Nanobody replacements at the surface of a GCN5 N-acetyltransferase

The starting design is a nanobody that sits against a GCN5 N-acetyltransferase from Paenibacillaceae, chiefly through its CDR3 loop. All structures and binding outcomes here are computed rather than measured.

Target sequence: MSSLHYFPMTEDYASIIAKWTYDEPYSLYSMDGDEDTIAEFMNGDYFYALDNDNVLIGYICTGNSARVPGGYDIGIYHHDTYIDFGLGLHPEFTGKGMGSGFVTSSLEFIRERYQVTDIQLVVATFNERAIKVYERAGFVKGPLFQSKVGDQDIDFIVMRYSMQA

Starting design: EVQLLESGGGEVQPGGSLRLSCAASGFTISKRDVSWYRQAPGKQREWVSTIYTSGSTDYAESVKGRFTISRDNAKNTLYLQMSSLRAEDTAVYYCAKLSNPGGPHGGSVSSWGQGTLVTVKP

Predicted complex (target, then binder):
Amino acid sequence: MSSLHYFPMTEDYASIIAKWTYDEPYSLYSMDGDEDTIAEFMNGDYFYALDNDNVLIGYICTGNSARVPGGYDIGIYHHDTYIDFGLGLHPEFTGKGMGSGFVTSSLEFIRERYQVTDIQLVVATFNERAIKVYERAGFVKGPLFQSKVGDQDIDFIVMRYSMQA
Amino acid sequence: EVQLLESGGGEVQPGGSLRLSCAASGFTISKRDVSWYRQAPGKQREWVSTIYTSGSTDYAESVKGRFTISRDNAKNTLYLQMSSLRAEDTAVYYCAKLSNPGGPHGGSVSSWGQGTLVTVKP
């Protein structure tokens, strides 16, 4: 994977990303293109990533945008302990081995931008491929919990990354 | 800009009732799942209730049968009717907008209100 460059989200890129849809079993991550969804991408938590040819590779988010409802109930969201992290790879690049490079590049960006050593994410347990990618990048499995997506309970696992010791 | 403004908190005796309101602006309340959360002193924030876009509702076990979530789409306002209040219901109550389905985790809490304090006297 070529070098990735991260930029604060813009309305133009938010409009493109908000229309992304994913094939089964990953339809959970598909978005609706709605004006409100675009506004969420413009909330200040998001960056988009381009390669050296200015191809849109994906997006990342931190903070509240990376937090799921069920995580609050089990107390994993302590502002001073971890930066919460989320990402989405462009649908055309999913399932093609590009996940590891995207995750690794994103961790370097977060470390440099926020001067942090501890990063936390949550991932649906059905997404075994992403879990393996995160493990290869140095994330360690943490607690299991449920969170609702719509009116359905989805199983999630916490994963944590520490850059020191 | 999304804004959520809670009101209706106050002091109440055990067994009493309160109705909380959350005035929403910057989005259409019927187009998103919206929730109440609460945070007691020294505890983590916990989920209380959700009303889904479909109109169906869900409740934390600790409040089932005592609390009722509802919305008024014409006023763009979320409500929590609380009855049979107990000392353990003392908390700051937060209104929360859930994101659209999708994104990096299938959804998130995208916006929080500032909270309204409910105190149930011992």
């Amino acid at each position: 994977m070529s070098s990735l460059h991260y930029f604060p989200m813009t309305e133009d890129y938010a409009s493109i990303i908000a229309k992304w849809t994913y094939d089964e079993p990953y339809s959970l991550y598909s978005m609706d293109g709605d004006e409100d969804t675009i506004a969420e991408f413009m909330n200040g938590d998001y960056f988009y990533a381009l390669d050296n040819d200015n191809v849109l590779i994906g997006y990342i988010c931190t903070g509240n945008s990376a937090r799921v409802p069920g995580g609050y109930d089990i107390g994993i969201y302590h502002h001073d302990t971890y930066i919460d992290f989320g990402l989405g790879l462009h649908p055309e690049f999913t399932g093609k081995g590009m996940g590891s490079g995207f995750v690794t590049s994103s961790l370097e960006f977060i470390r440099e931008r926020y001067q942090v050593t501890d990063i936390q994410l949550v991932v649906a347990t059905f997404n075994e491929r992403a879990i393996k990618v995160y493990e290869r990048a140095g994330f360690v499995k943490g607690p299991l919990f449920q969170s609702k997506v719509g009116d359905q309970d989805i199983d999630f696992i916490v994963m944590r990354y520490s850059m020191q010791a | 800009e999304v804004q959520l403004l809670e009101s209706g908190g106050g002091e109440v005796q055990p067994g009493g009732s309160l109705r909380l309101s959350c005035a929403a602006s910057g989005f259409t309340i019927s187009k998103r799942d919206v929730s109440w959360y609460r945070q007691a002193p020294g505890k983590q924030r916990e989920w209380v209730s959700t009303i889904y876009t479909s109109g169906s509702t869900d409740y934390a076990e600790s409040v089932k049968g005592r609390f009722t979530i509802s919305r008024d789409n014409a006023k763009n306002t979320l409500y929590l009717q609380m009855s049979s209040l107990r000392a353990e219901d003392t908390a700051v109550y937060y209104c929360a907008k859930l994101s659209n389905p999708g994104g990096p985790h299938g959804g998130s809490v995208s916006s929080w209100g500032q909270g309204t304090l409910v105190t149930v006297k011992p």

Numbering runs sequentially along each chain, not by an antibody scheme. In the binder's CDR3, Pro104 rests against target Tyr59, Gly86 and Leu87, while the Gly103 backbone hydrogen-bonds with that of target Tyr29. Binder Arg32 and Lys97 form salt bridges with an acidic target patch of Asp34, Asp36 and Glu40. Framework residues meet the target around its Tyr72 and Asp73.

Each mutant is made from, and compared with, the incumbent: the best design so far.

Q: What does K97H, in CDR3, do?

A: Predicted binding is weaker. Lys97 forms salt bridges with target Asp36 and Glu40. The shorter, mostly neutral histidine probably cannot replace them, though the mutant's pose is too uncertain to tell.

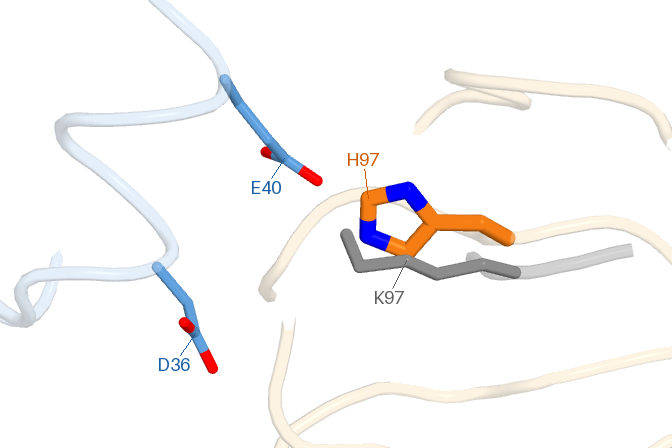
K97H is shown with the old side chain in gray, the new one in orange, and target Asp36 and Glu40 in blue. Dashes in these pictures mark polar contacts in a single prediction; a bond that most other predictions lack is treated as absent in the text.

Q: How does D33R, in CDR1, fare?

A: This mutant is a poorer predicted binder. Asp33 only grazes target Gly150, and the arginine version cannot be placed reliably, so the contacts offer no explanation.

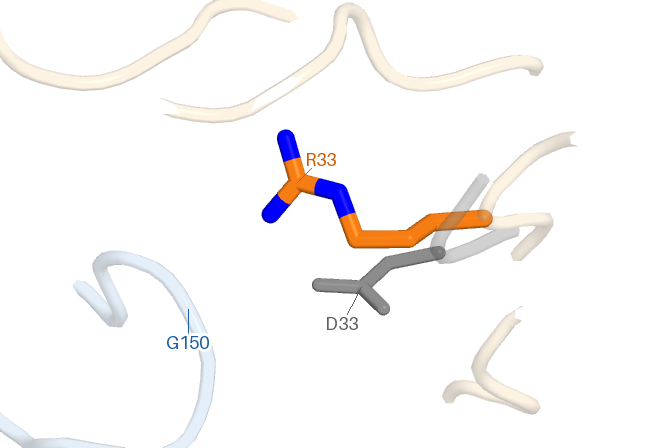
D33R is shown beside target Gly150.

Q: What follows from G107Q, in CDR3?

A: Predicted binding is far stronger, and the mutant becomes the incumbent. Gly107 hardly reaches target Arg67, Val68 and Pro69, whereas glutamine lies against target Val149 and hydrogen-bonds to the Gly150 backbone. Filling this space seems to outweigh the contacts that binder Asn100 and Ser110 lose with target Glu40.

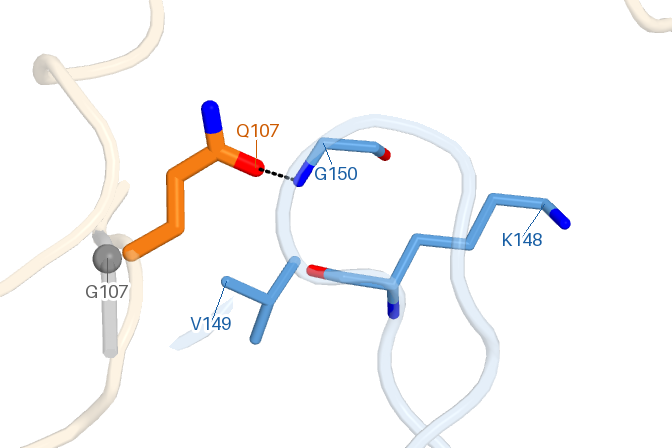
G107Q appears with target Lys148, Val149 and Gly150.

Q: With Gln107 in place, what does P101L do in CDR3?

A: The mutant is inferior by the score. Proline skims target Ser30, Val149 and Gly150; leucine instead meets Met31, Thr37, Glu40, Phe41 and Tyr46. CDR1 gains salt bridges, but binder Ser108 leaves target Ser65. Proline's rigidity may matter more than the added contacts.

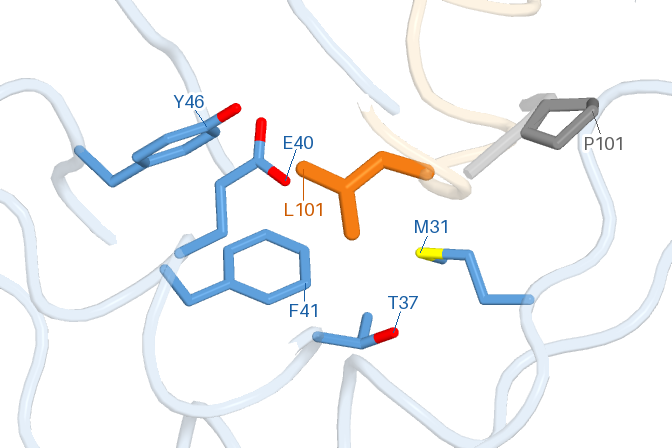
P101L is shown with the old binder laid onto the new pose, near target Met31, Thr37, Glu40, Phe41 and Tyr46.

Q: How does the CDR3 replacement H105N compare?

A: It gives a better predicted binder, the new incumbent. Histidine hydrogen-bonds to the backbones of target Ala66 and Val122 and touches both residues and Val68. Asparagine keeps just the Ala66 bond and the Val68 contact. A smaller polar group may fit more comfortably, but the contacts alone do not explain the gain.

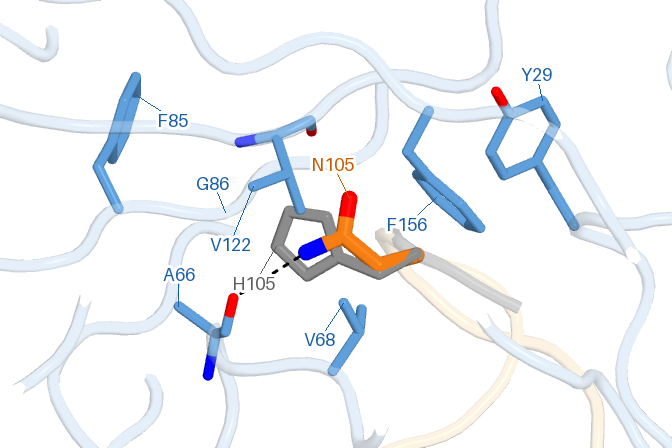
H105N sits among target residues including Ala66, Val68 and Val122.

Q: The incumbent now carries Gln107 and Asn105. What happens with G102V, in CDR3?

A: The mutant is predicted to bind worse. Glycine lightly brushes target residues Leu28 to Met31. Valine presses against target Thr37, Glu40 and Phe41, and binder Gly103 loses its backbone bond to target Tyr29, suggesting a displaced loop.

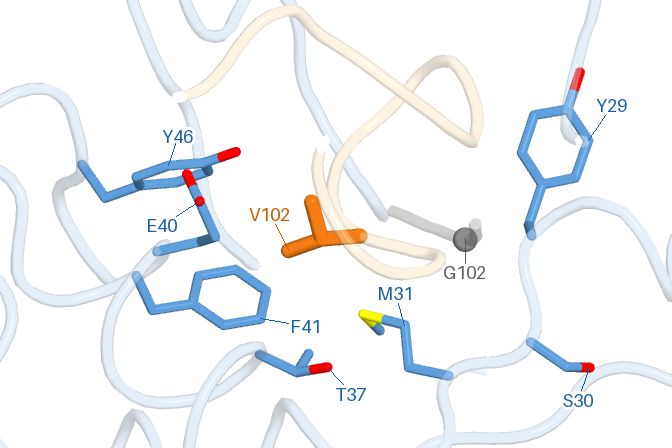
G102V is drawn with target Tyr29, Thr37, Glu40 and Phe41.

Q: What is the effect of N100R, in CDR3?

A: Predicted binding is about the same, so the incumbent stays. Hydrogen bonds to target Asp32 and Thr37 give way to salt bridges with Asp32 and Asp34, apparently an even trade on this acidic surface.

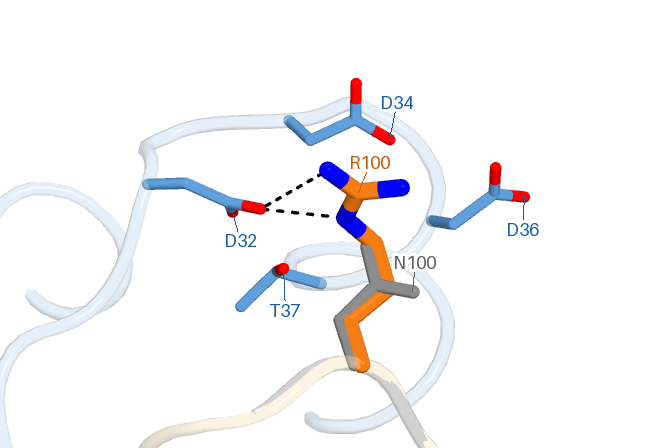
N100R is shown near target Asp32, Asp34 and Thr37.

Q: What does Q107V do in CDR3?

A: The mutant is roughly level by the score, and Gln107 is kept. Valine gives up the bond to target Gly150 but retains Val149 and adds Val68 and Pro69, while several contacts elsewhere shift. Both side chains reach Val149, which may be what counts here.

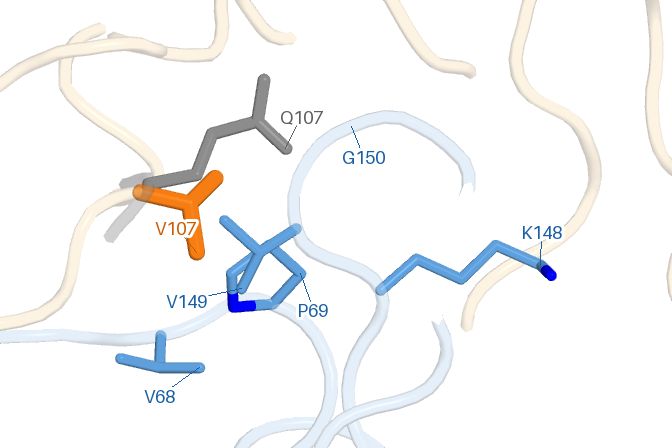
Q107V appears with target Val68, Pro69, Val149 and Gly150.

Q: How does Y52T, in CDR2, turn out?

A: Predicted binding is weaker. The tyrosine lies across target Gly150 and Asp151, which threonine scarcely reaches. A broad ring probably covers this loop as a short side chain cannot.

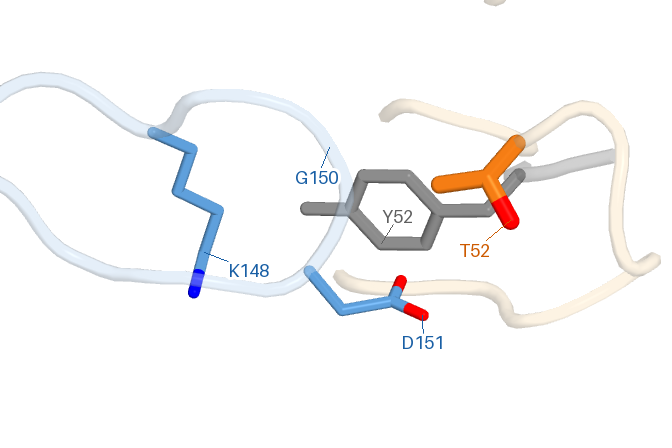
Y52T is shown beside target Lys148, Gly150 and Asp151.

Q: What comes of L98M, in CDR3?

A: Predicted binding is essentially unchanged, and the replacement is not kept. Methionine settles against target Pro69, which leucine only brushes, but the extra nonpolar contact seems to add little.

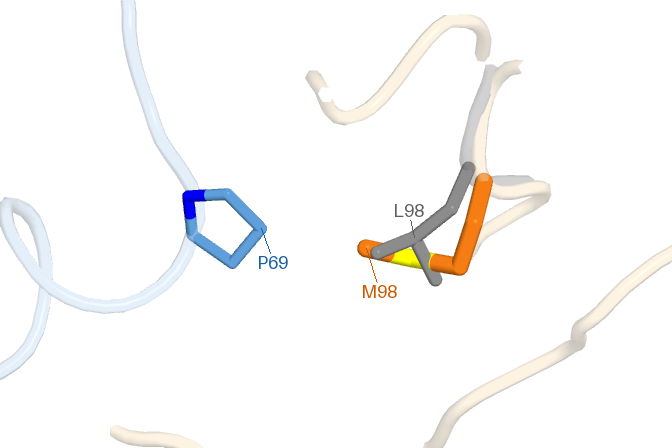
L98M is drawn with target Pro69.

Q: How does G103N, in CDR3, fare?

A: It yields a far poorer predicted binder. Glycine's backbone bond with target Tyr29 is exchanged for a hydrogen bond to the Ser65 backbone. Binder Asn105 also loses target Val68, although binder Ser110 gains packing against target Glu40. The close approach to Tyr29 may depend on glycine's small size.

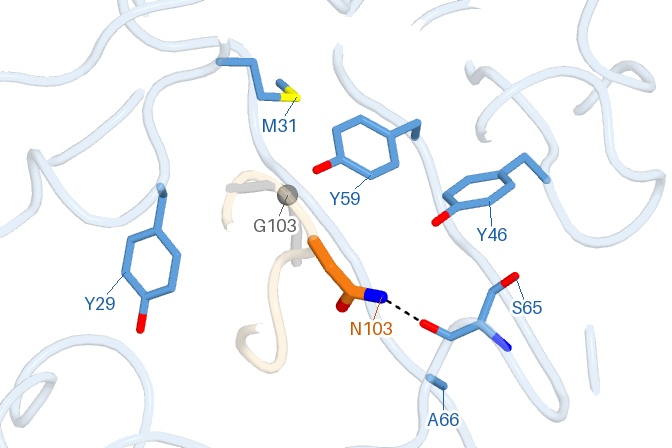
G103N appears near target Tyr29, Ser65 and Ala66.

Q: What happens with D33Y, in CDR1?

A: This mutant is inferior by the score. Tyrosine contacts target Gly150 more fully than aspartate does, but binder Tyr52 loses its own contact there. Since arginine also fares worse, position 33 may be unsuited to bulk, or may favor a negative charge.

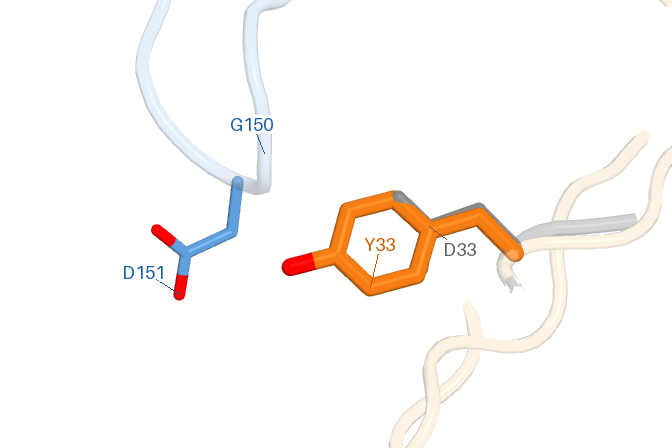
D33Y is shown with target Gly150 and Asp151.

Q: What does the CDR3 replacement P104M do?

A: The mutant is predicted to bind worse. Proline nestles among target Tyr59, Cys61, Gly86 and Leu87. Methionine packs against Tyr29, Leu87 and Gly88, with a backbone hydrogen bond to Tyr59. A long, flexible chain probably matches this pocket less well than a compact ring.

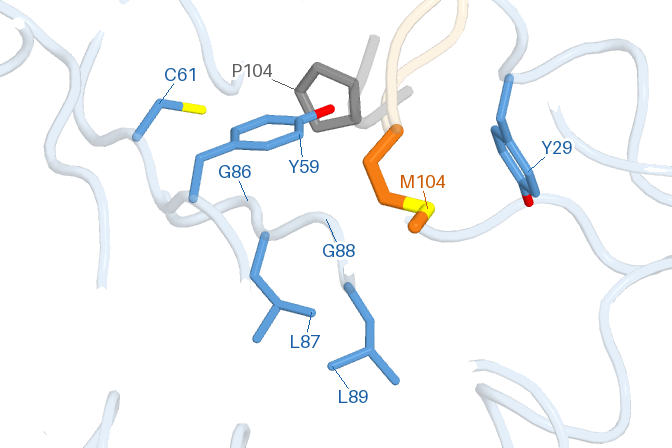
P104M sits among target Tyr29, Tyr59, Cys61, Gly86, Leu87 and Gly88.

Q: How does G102E, in CDR3, compare with the incumbent?

A: Predicted binding is much weaker. Unlike the lightly touching glycine, glutamate makes a backbone bond with target Asp32, but brings like charges together. Binder Gly103 loses its bond to target Tyr29, and binder Pro104 slips off target Gly86 and Leu87. Repulsion may compound a distorted loop.

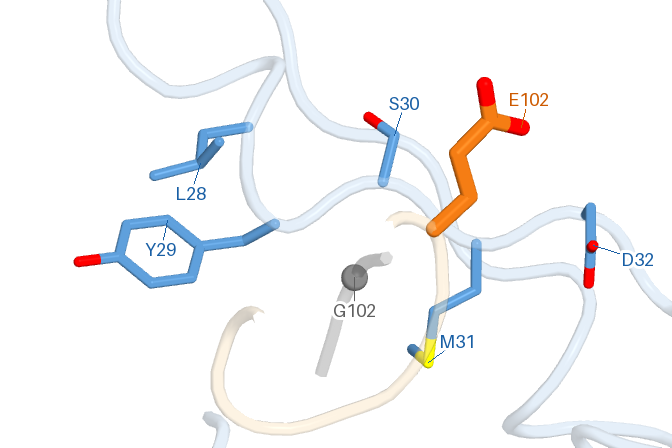
G102E is drawn alongside target Leu28 through Asp32.

Q: What is the result of G102Y?

A: The mutant is far inferior by the score. Tyrosine reaches beyond glycine to lie against target Leu28 and Val149, and bonds to Tyr29 through its backbone. However, binder Pro104 loses target Gly86, and binder Asn105 loses its bond to target Ala66. The ring seems to be accommodated at its neighbors' expense.

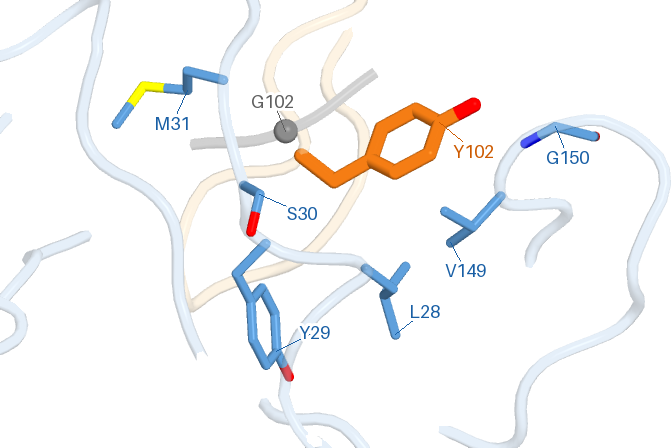
G102Y appears with target Leu28, Tyr29 and Val149.

Q: What follows from G106V, in CDR3?

A: The result is a poorer predicted binder. Glycine grazes target Leu28 and Val149, while valine engages both, plus Tyr29 and Phe156. Yet binder Gln107 loses its hydrogen bond to target Gly150. The nonpolar surroundings suit valine, so the cost may lie in loop shape.

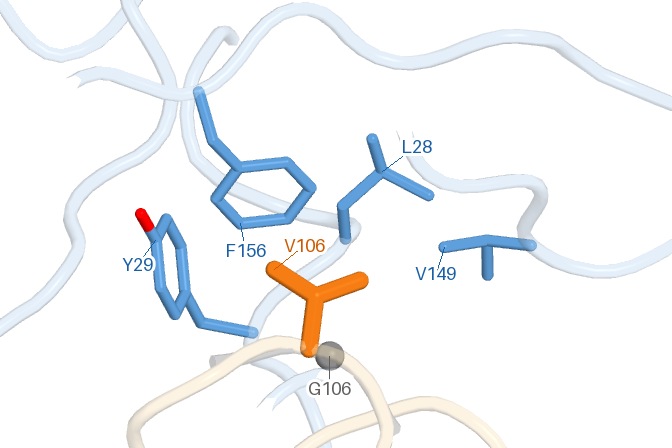
G106V is shown with target Leu28, Tyr29, Val149 and Phe156.

Q: How does G102I, in CDR3, turn out?

A: It is predicted to bind far worse. Like valine, isoleucine trades glycine's faint contacts for target Thr37, Glu40 and Phe41, and here binder Val109 leaves target Pro69. Branched, acidic and aromatic replacements all fall short, which suggests that the loop needs glycine's size or flexibility.

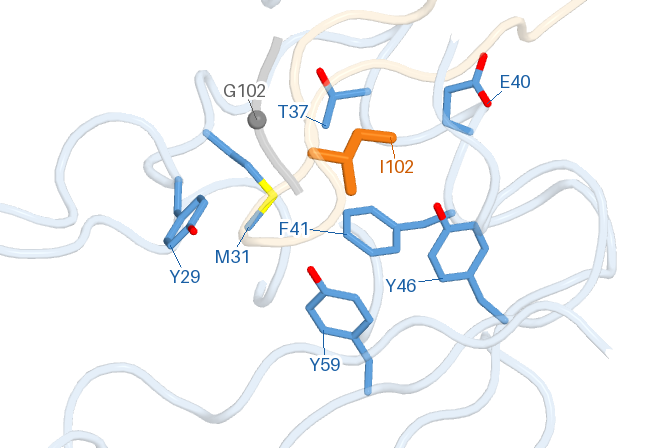
G102I is drawn near target Thr37, Glu40 and Phe41.

Q: What does P104D do in CDR3?

A: Predicted binding is far weaker. Aspartate stays against target Leu87, bonding to its backbone and to Tyr134, but gives up proline's packing with Tyr59, Cys61 and Gly86. Losing the ring and partly burying a charge probably cost more than the new hydrogen bonds return.

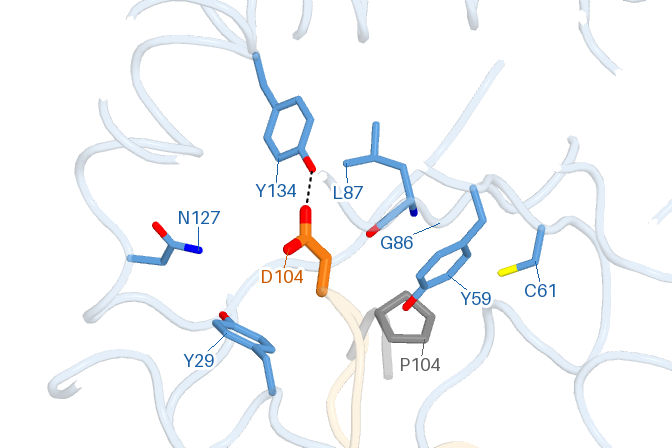
P104D appears among target Tyr59, Cys61, Gly86, Leu87 and Tyr134.

The best design overall carries G107Q and H105N. It is a far better predicted binder than the start, and its interface is modelled with moderate confidence.

Final design: EVQLLESGGGEVQPGGSLRLSCAASGFTISKRDVSWYRQAPGKQREWVSTIYTSGSTDYAESVKGRFTISRDNAKNTLYLQMSSLRAEDTAVYYCAKLSNPGGPNGQSVSSWGQGTLVTVKP

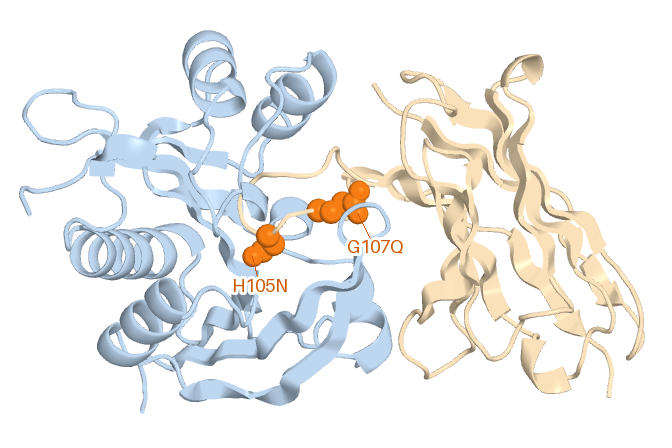
The whole final complex is shown with the target in pale blue, the binder in pale orange, and the side chains that differ from the start as orange spheres.

Against this target, the predictions favor a compact CDR3 tip: glycines at binder positions 102, 103 and 106, proline at 104 in the pocket by target Tyr59 and Leu87, and a small polar asparagine at 105 for the target's Ala66 backbone. Position 107 benefits from a side chain that reaches target Val149, whether glutamine or valine.

Around that tip, they favor lysine at 97 facing the acidic patch, asparagine or arginine at 100, and tyrosine at 52 over target Gly150 and Asp151. They disfavor large residues at 33, a long or charged side chain at 104, and side chains in place of the three remaining tip glycines, even when these add contacts.